Refining a nanobody against a fungal EthD domain

The target is an EthD domain-containing protein from Neoarthrinium moseri, and the sequence used may be just one domain of it. The site mixes greasy and aromatic side chains from helices and strands with charged groups of both signs. A binder has to cover the nonpolar surface without crowding it or stranding a polar group away from water. All structures and binding outcomes here are computer predictions, not measurements.

Target sequence: MAATLCVAYPPGSDIDLDYYLEKHIPWSLELWEGDGSDGRKGSIIDWKVYTAAATSGDEDDNNGPSYELLFTCTWASREAMEAAQSAVTPKQHKEAWEDVANYSKKSPVVWIMEQKASS

Starting nanobody: QVQLVETGGGLVQAGGSLRLSCATSGFIFNIRILGWYRQAPGKERELVASINGRGDTDYADSVKGRFTISRDNAKNTISLEMNSLKPDDTAVYYCNILLWLGFTLGNWGQGTQVTVSS

Co-folded model of the target and the binder:
Amino acid sequence: MAATLCVAYPPGSDIDLDYYLEKHIPWSLELWEGDGSDGRKGSIIDWKVYTAAATSGDEDDNNGPSYELLFTCTWASREAMEAAQSAVTPKQHKEAWEDVANYSKKSPVVWIMEQKASS
Amino acid sequence: QVQLVETGGGLVQAGGSLRLSCATSGFIFNIRILGWYRQAPGKERELVASINGRGDTDYADSVKGRFTISRDNAKNTISLEMNSLKPDDTAVYYCNILLWLGFTLGNWGQGTQVTVSS
């Protein structure tokens, strides 16, 4: 069953999208897939970045978009996702965490979802 | 449901030792990054030690060389062996699962109090 890592940045993060797409994400993918020596290469089905769409007529100032940006990364199985995450050393994990300040003014939220249906 | 139960805290004199234990359930233990955090009064919770499923570890500079994190996959536990304790190590200690970018699961255990007297 496919499993997805979700990373979402709240409004006001002011994401440096060029840095994110050109530096942070490629580095993260490299950590997760490795060099192919342990069979993790090619285990990611896809990844996506979404930014909040502009909306007109939003009259509730408290209820603008919940997130400015959403990143998703999907593995073919929960086991593949967990293997990729487990291969990241704690030091690399800390480095990825510290890199957030290079592209975002706010910390993201992170959670895991399982795909139940698709087309 | 994920559960994390910390034990092993207590009162100890400076220079002493304690061993903390974290019993875990409700997730696949052997393939996740787990960590010990501590929170002193009036301070933010800080990560002091972490370990992945392969046994790689990392430590905060303030505890490196004095603390040792370990895991026991048969018992679904992690432990923190704390040696050469200092008054500055006084805090409530918590364990949690590390997701990506420093995030943890949404709930914390009660923690275990460590008090180091001078």

Residues are numbered sequentially along each chain, not by an antibody scheme. The nanobody's CDR1 lies by target E82 and S86, its CDR2 by target P90, and its CDR3 along target H93 and the strand carrying V110. Every edit is to the binder, and each candidate is built on and compared with the baseline, the best design so far.

The first candidate, D56S+L101I+F103N, is much less likely to bind, by the model. In the baseline, binder D56 in CDR2 rests against target T89 and P90. In CDR3, L101 touches target A96 and V100 and hydrogen bonds through its backbone to H93, while F103 covers target P108, V109 and V110. The candidate has no reliable pose, and the loss cannot be assigned to any one edit.

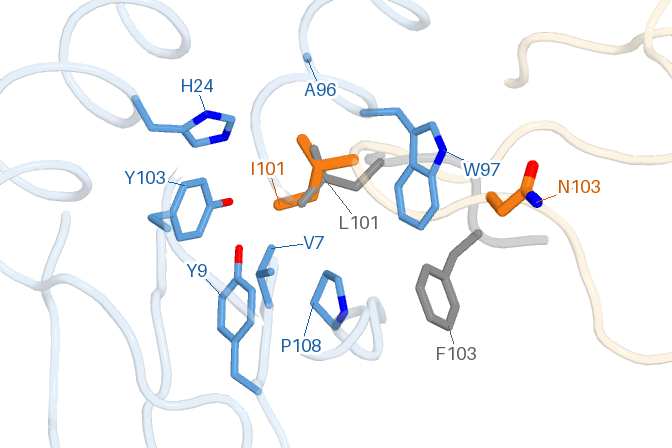
L101I and F103N near target A96, W97 and P108, with old side chains gray, new ones orange and target residues blue. Throughout, dashed lines are the polar contacts of just the one model drawn; only those that persist from model to model count as bonds in the text.

L101F alone is computed to be strongly unfavorable. The model cannot place this candidate with confidence, so its contacts are unknown. Phenylalanine keeps the nonpolar character of leucine, which suggests that the space beside target A96 and V100 also selects for shape.

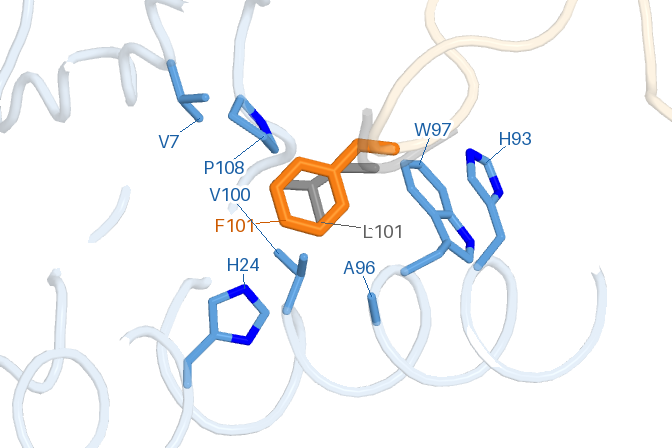
L101F among target H93, A96, W97 and V100.

With R54F+L98Y+F103I, predicted binding is greatly reduced. Binder R54 in CDR2 lies against target A87, and L98 in CDR3 against target H93. The edits put rings at both positions and remove the ring beside target V110, but with no dependable pose their effects cannot be separated.

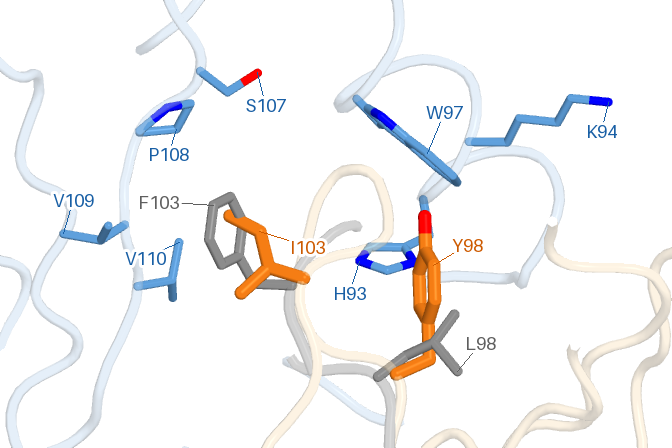
F103I and L98Y, laid onto the earlier design's pose, near target H93, W97, P108 and V110.

F103W is expected to hurt. A larger indole replaces the phenyl ring that covers target P108 to V110, and the pose becomes uncertain. Extra bulk may be hard to accommodate along this stretch.

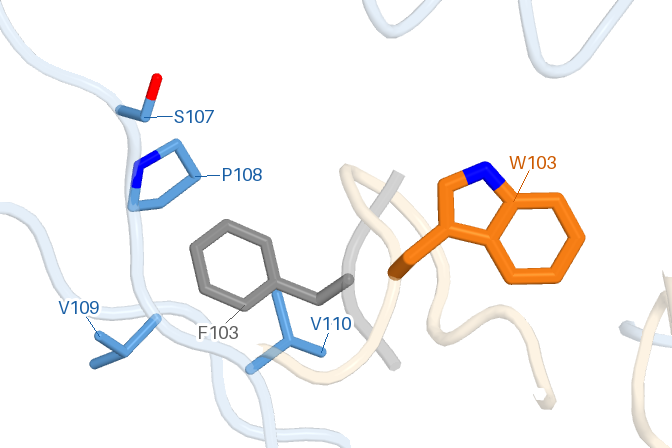
F103W beside target S107, P108, V109 and V110.

I31H+W100L+L101V is predicted to bind far worse. Binder I31 in CDR1 touches target E82 and makes a backbone hydrogen bond to S86. Binder W100 in CDR3 reaches target L5, W32, V88, H93 and A96, a pocket that leucine would probably underfill. However, L101 shrinks too, and no trustworthy pose shows which edit matters.

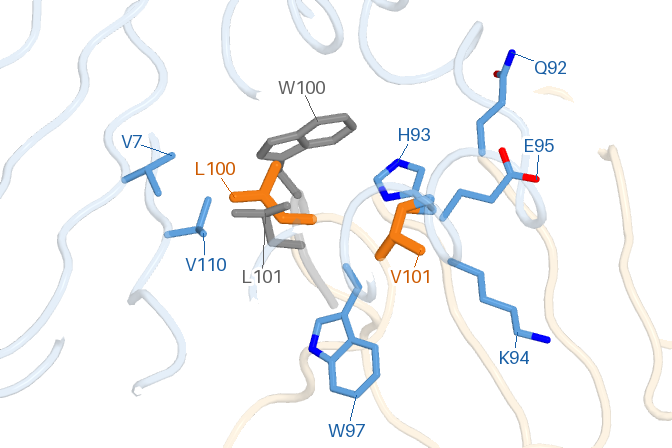
W100L and L101V near target V7, H93, W97 and V110.

L101G sharply reduces predicted binding and leaves the pose unresolved. Glycine removes the side chain that meets target A96 and V100, and it may loosen the backbone that bonds to H93. With both glycine and phenylalanine faring badly, the position seems to need a closely fitted side chain.

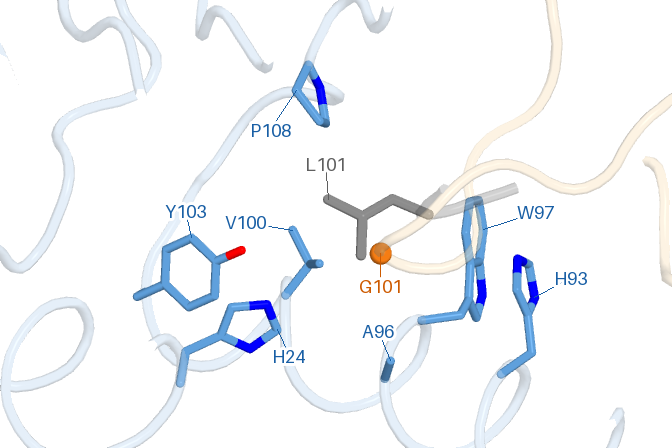
L101G near target H93, A96, V100 and P108.

I31D+D58W+F103A is much more likely to bind, by the model, and becomes the baseline. Binder D58 in CDR2 touches only target P90, whereas W58 also reaches K94, and an indole is well suited to lying against a proline ring and the hydrocarbon part of a lysine. Binder A103 keeps only the contact with target V110, while L101 gains target P108 and a backbone hydrogen bond to W97, perhaps because the loop has room to settle. Binder D31 brings a negative charge near target E82, which is ordinarily a cost. The gain belongs to the set, since no edit is tested alone.

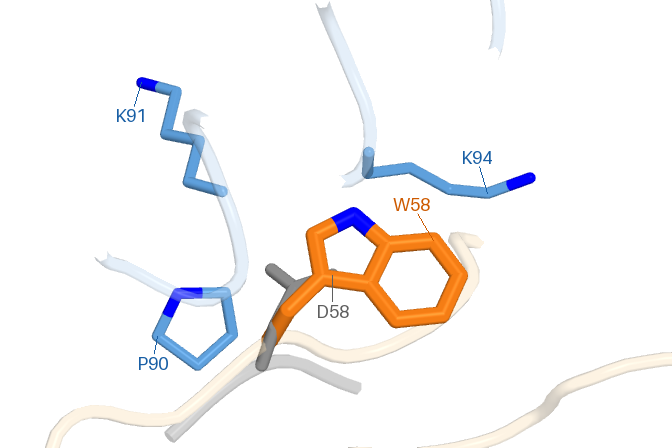
D58W beside target P90, K91 and K94.

G102H, in CDR3, is computed to be highly unfavorable. The histidine keeps glycine's backbone hydrogen bond to target H93 and adds contacts with H93, K94 and W97. Meanwhile, binder framework residue L47 loses target W97, L98 loses H93, and the backbone bond from L101 to W97 disappears. The new side chain appears to win its contacts by displacing its neighbors.

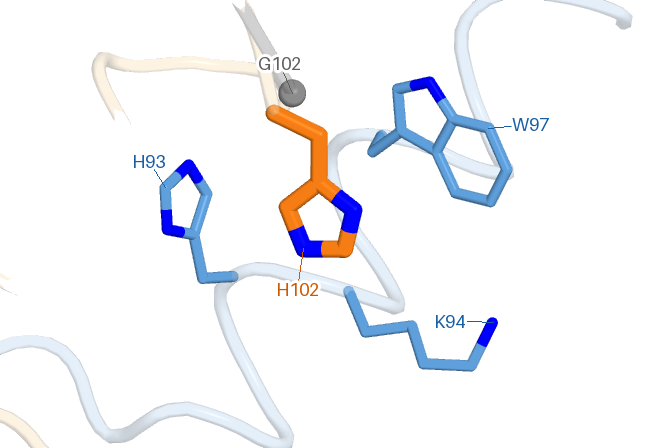
G102H beside target H93, K94 and W97.

L98S is expected to hurt considerably. Leucine lies against target H93, but the small, polar serine hardly reaches it. Other contacts shift: binder W58, L99 and W100 pick up target W97, Q85 and L31, respectively, while binder N52 in CDR2 loses its hydrogen bond to the backbone of target S86. Even with fewer like charges close together around CDR1, these gains do not seem to make up for the lost leucine.

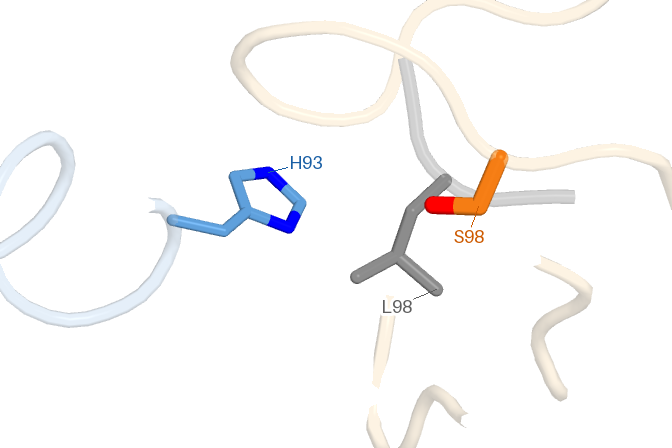
L98S beside target H93.

With D31K+R54G+L101F, predicted binding drops steeply and no credible pose emerges. Lysine could in principle complement target E82, but the glycine gives up the salt bridge that binder R54 makes with target D38 in this baseline. L101F, already unfavorable alone, replaces a leucine that now touches target A96, V100 and P108. The result therefore says little about the charge reversal itself.

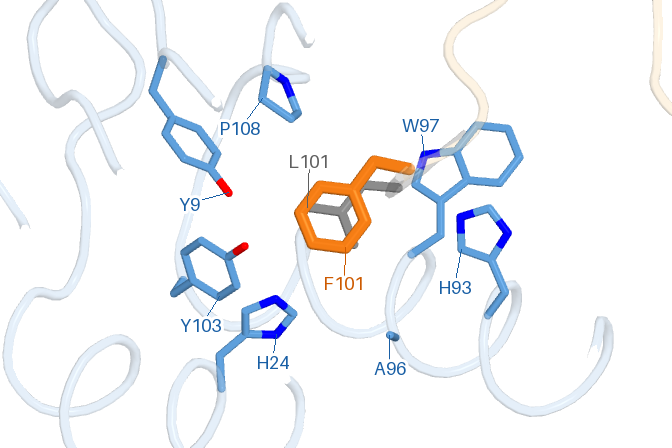
L101F among target Y9, A96, W97 and P108.

G102K is far less likely to bind, by the model. The baseline glycine bonds to target H93 through its backbone, while the lysine version cannot be placed reliably. As with histidine, there may be too little room for a side chain.

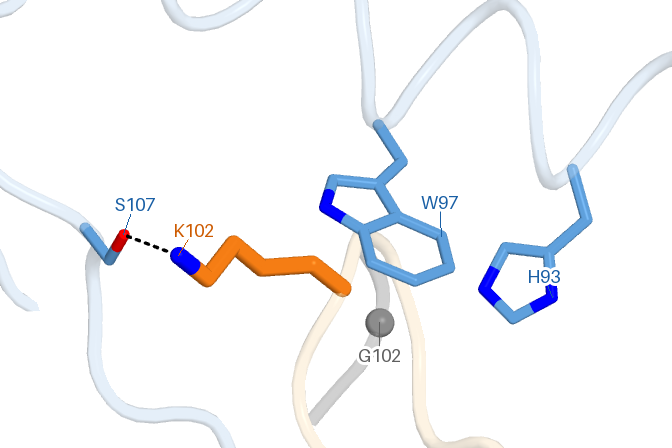
G102K near target H93, W97 and S107.

For G102N, predicted binding is reduced. Asparagine touches target W97 but gives up the backbone bond to H93, as does binder L99. Binder L47 again loses target W97, and D56 loses T89, although R32 in CDR1 gains contact with target E82. Aromatic, charged and small polar replacements all trail glycine, suggesting that its compactness or backbone freedom matters.

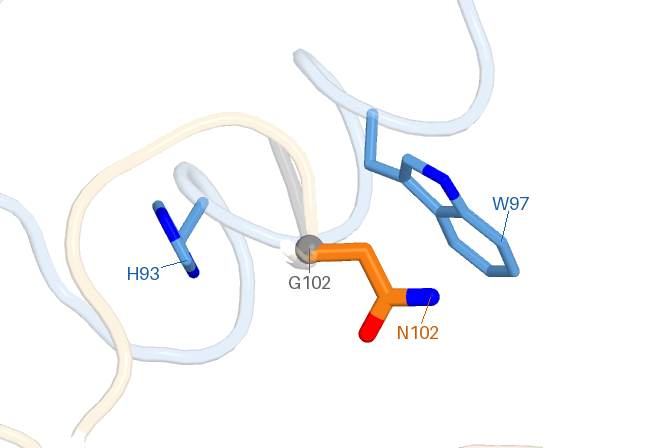
G102N beside target H93 and W97.

D31I+R32K+N52L is predicted to bind much worse. Position 31 returns to isoleucine, and position 32 stays positive where it sits near target R78. Binder N52 touches target P90 and hydrogen bonds to the backbone of S86 and V88, which a leucine side chain cannot do. No convincing pose is found, so the cause remains open.

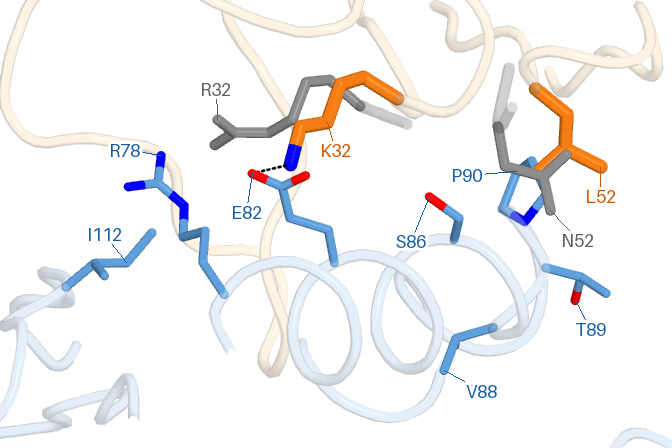
N52L and R32K near target R78, E82, S86, V88 and P90.

D56E is expected to help, and it is carried into the baseline. Glutamate keeps the charge and adds a methylene, staying against target P90 but leaving T89. Binder R54 gains a hydrogen bond to the backbone of target S86, while N52 loses its bonds to S86 and V88. This exchange does not clearly explain the improvement, but it shows that those N52 bonds are dispensable in the model.

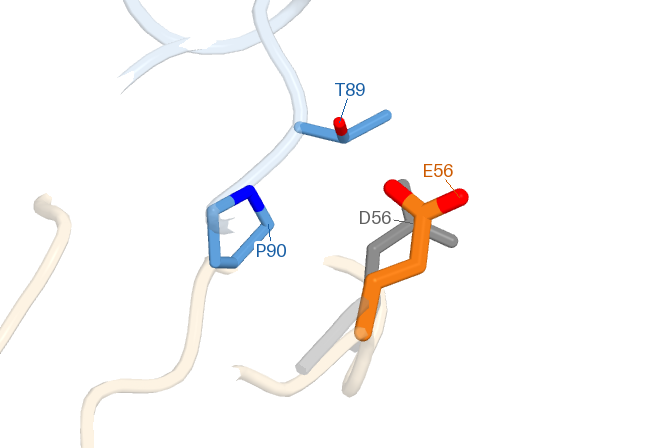
D56E beside target T89 and P90.

E56Q+T57S+L101A is computed to be very unfavorable. Binder Q56 still touches target P90, and position 57 only grazes it either way. Binder A101 keeps target P108 but loses A96, V100 and the backbone bonds to H93 and W97. Binder W100 also loses target L5, and R54 its bonds to the target backbone, though N52 regains one. The shortened leucine is the likeliest cause, in line with L101G, but it is not isolated here.

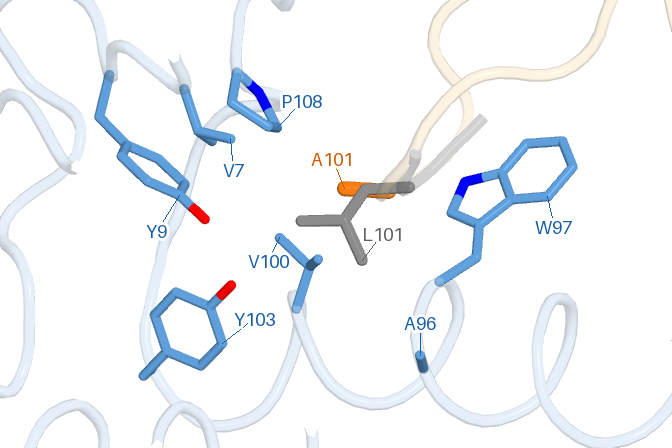
L101A among target A96, W97, V100 and P108.

With I33L, in CDR1, predicted binding is improved, and the edit joins the baseline. Isoleucine only brushes target Q85, V88 and H93, whereas leucine sits against P90 and H93. Moving the branch one carbon outward seems to put the same nonpolar bulk where it can reach both rings. The gain comes even though binder R54 loses its close packing with target A87 and L99 its backbone bond to H93.

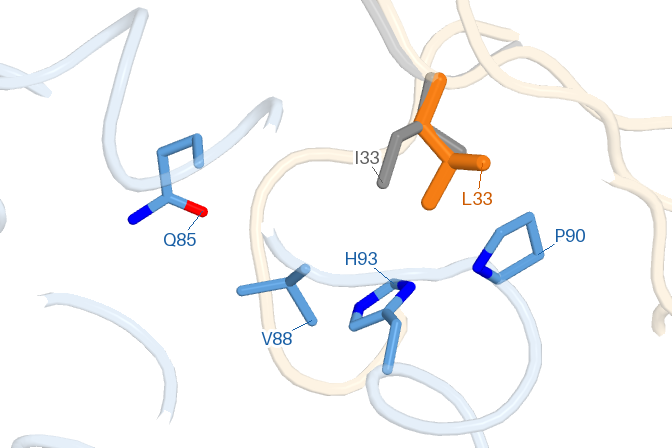
I33L among target Q85, V88, P90 and H93.

L98Q is predicted to bind worse. Glutamine gives up the contact with target H93 and only skims W97, while binder R54 regains its packing with target A87. As with serine, a polar side chain seems a poor substitute for leucine against this histidine ring.

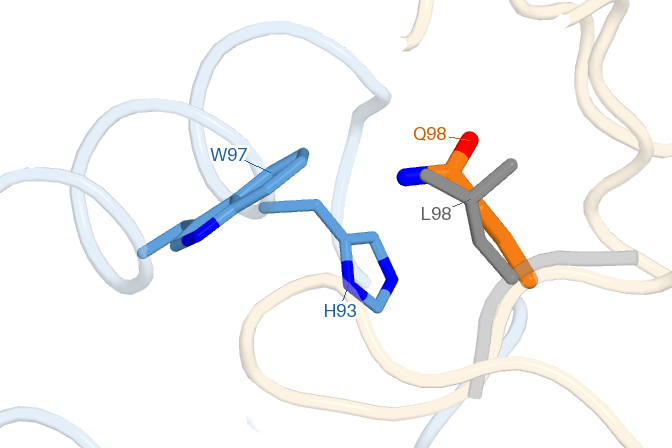
L98Q near target H93 and W97.

The best design overall carries I31D+I33L+D56E+D58W+F103A. It is predicted to bind far better than the starting nanobody, and its interface is modelled with confidence.

Final nanobody: QVQLVETGGGLVQAGGSLRLSCATSGFIFNDRLLGWYRQAPGKERELVASINGRGETWYADSVKGRFTISRDNAKNTISLEMNSLKPDDTAVYYCNILLWLGATLGNWGQGTQVTVSS

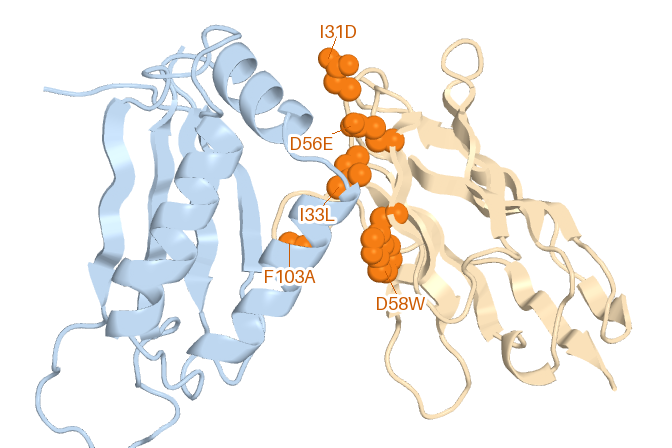
The final complex, with the target pale blue, the binder pale orange and side chains that differ from the start as orange spheres.

The predictions favor a closely fitted, nonpolar CDR3. Binder W100 fills the pocket formed by target L5, W32, V88, H93 and A96, though it is never edited alone. Position 101 prefers leucine, which meets target A96, V100 and P108 and bonds through its backbone to H93 and W97. Position 98 favors leucine against target H93, position 102 favors glycine, and alanine suffices at 103 beside target V110.

Around target P90, the model favors leucine at binder position 33 and glutamate at 56, with tryptophan at 58 as part of a favorable combination. At the polar rim of the final design, binder R32 forms a salt bridge with target E82, and R54 bonds to the backbone of target S86 and A87. The changes to avoid are enlarging or shrinking L101, adding a side chain at 102, putting a polar residue at 98 and adding bulk at 103. On this target, a new contact is predicted to be of little value when it unsettles the fit along H93 and W97.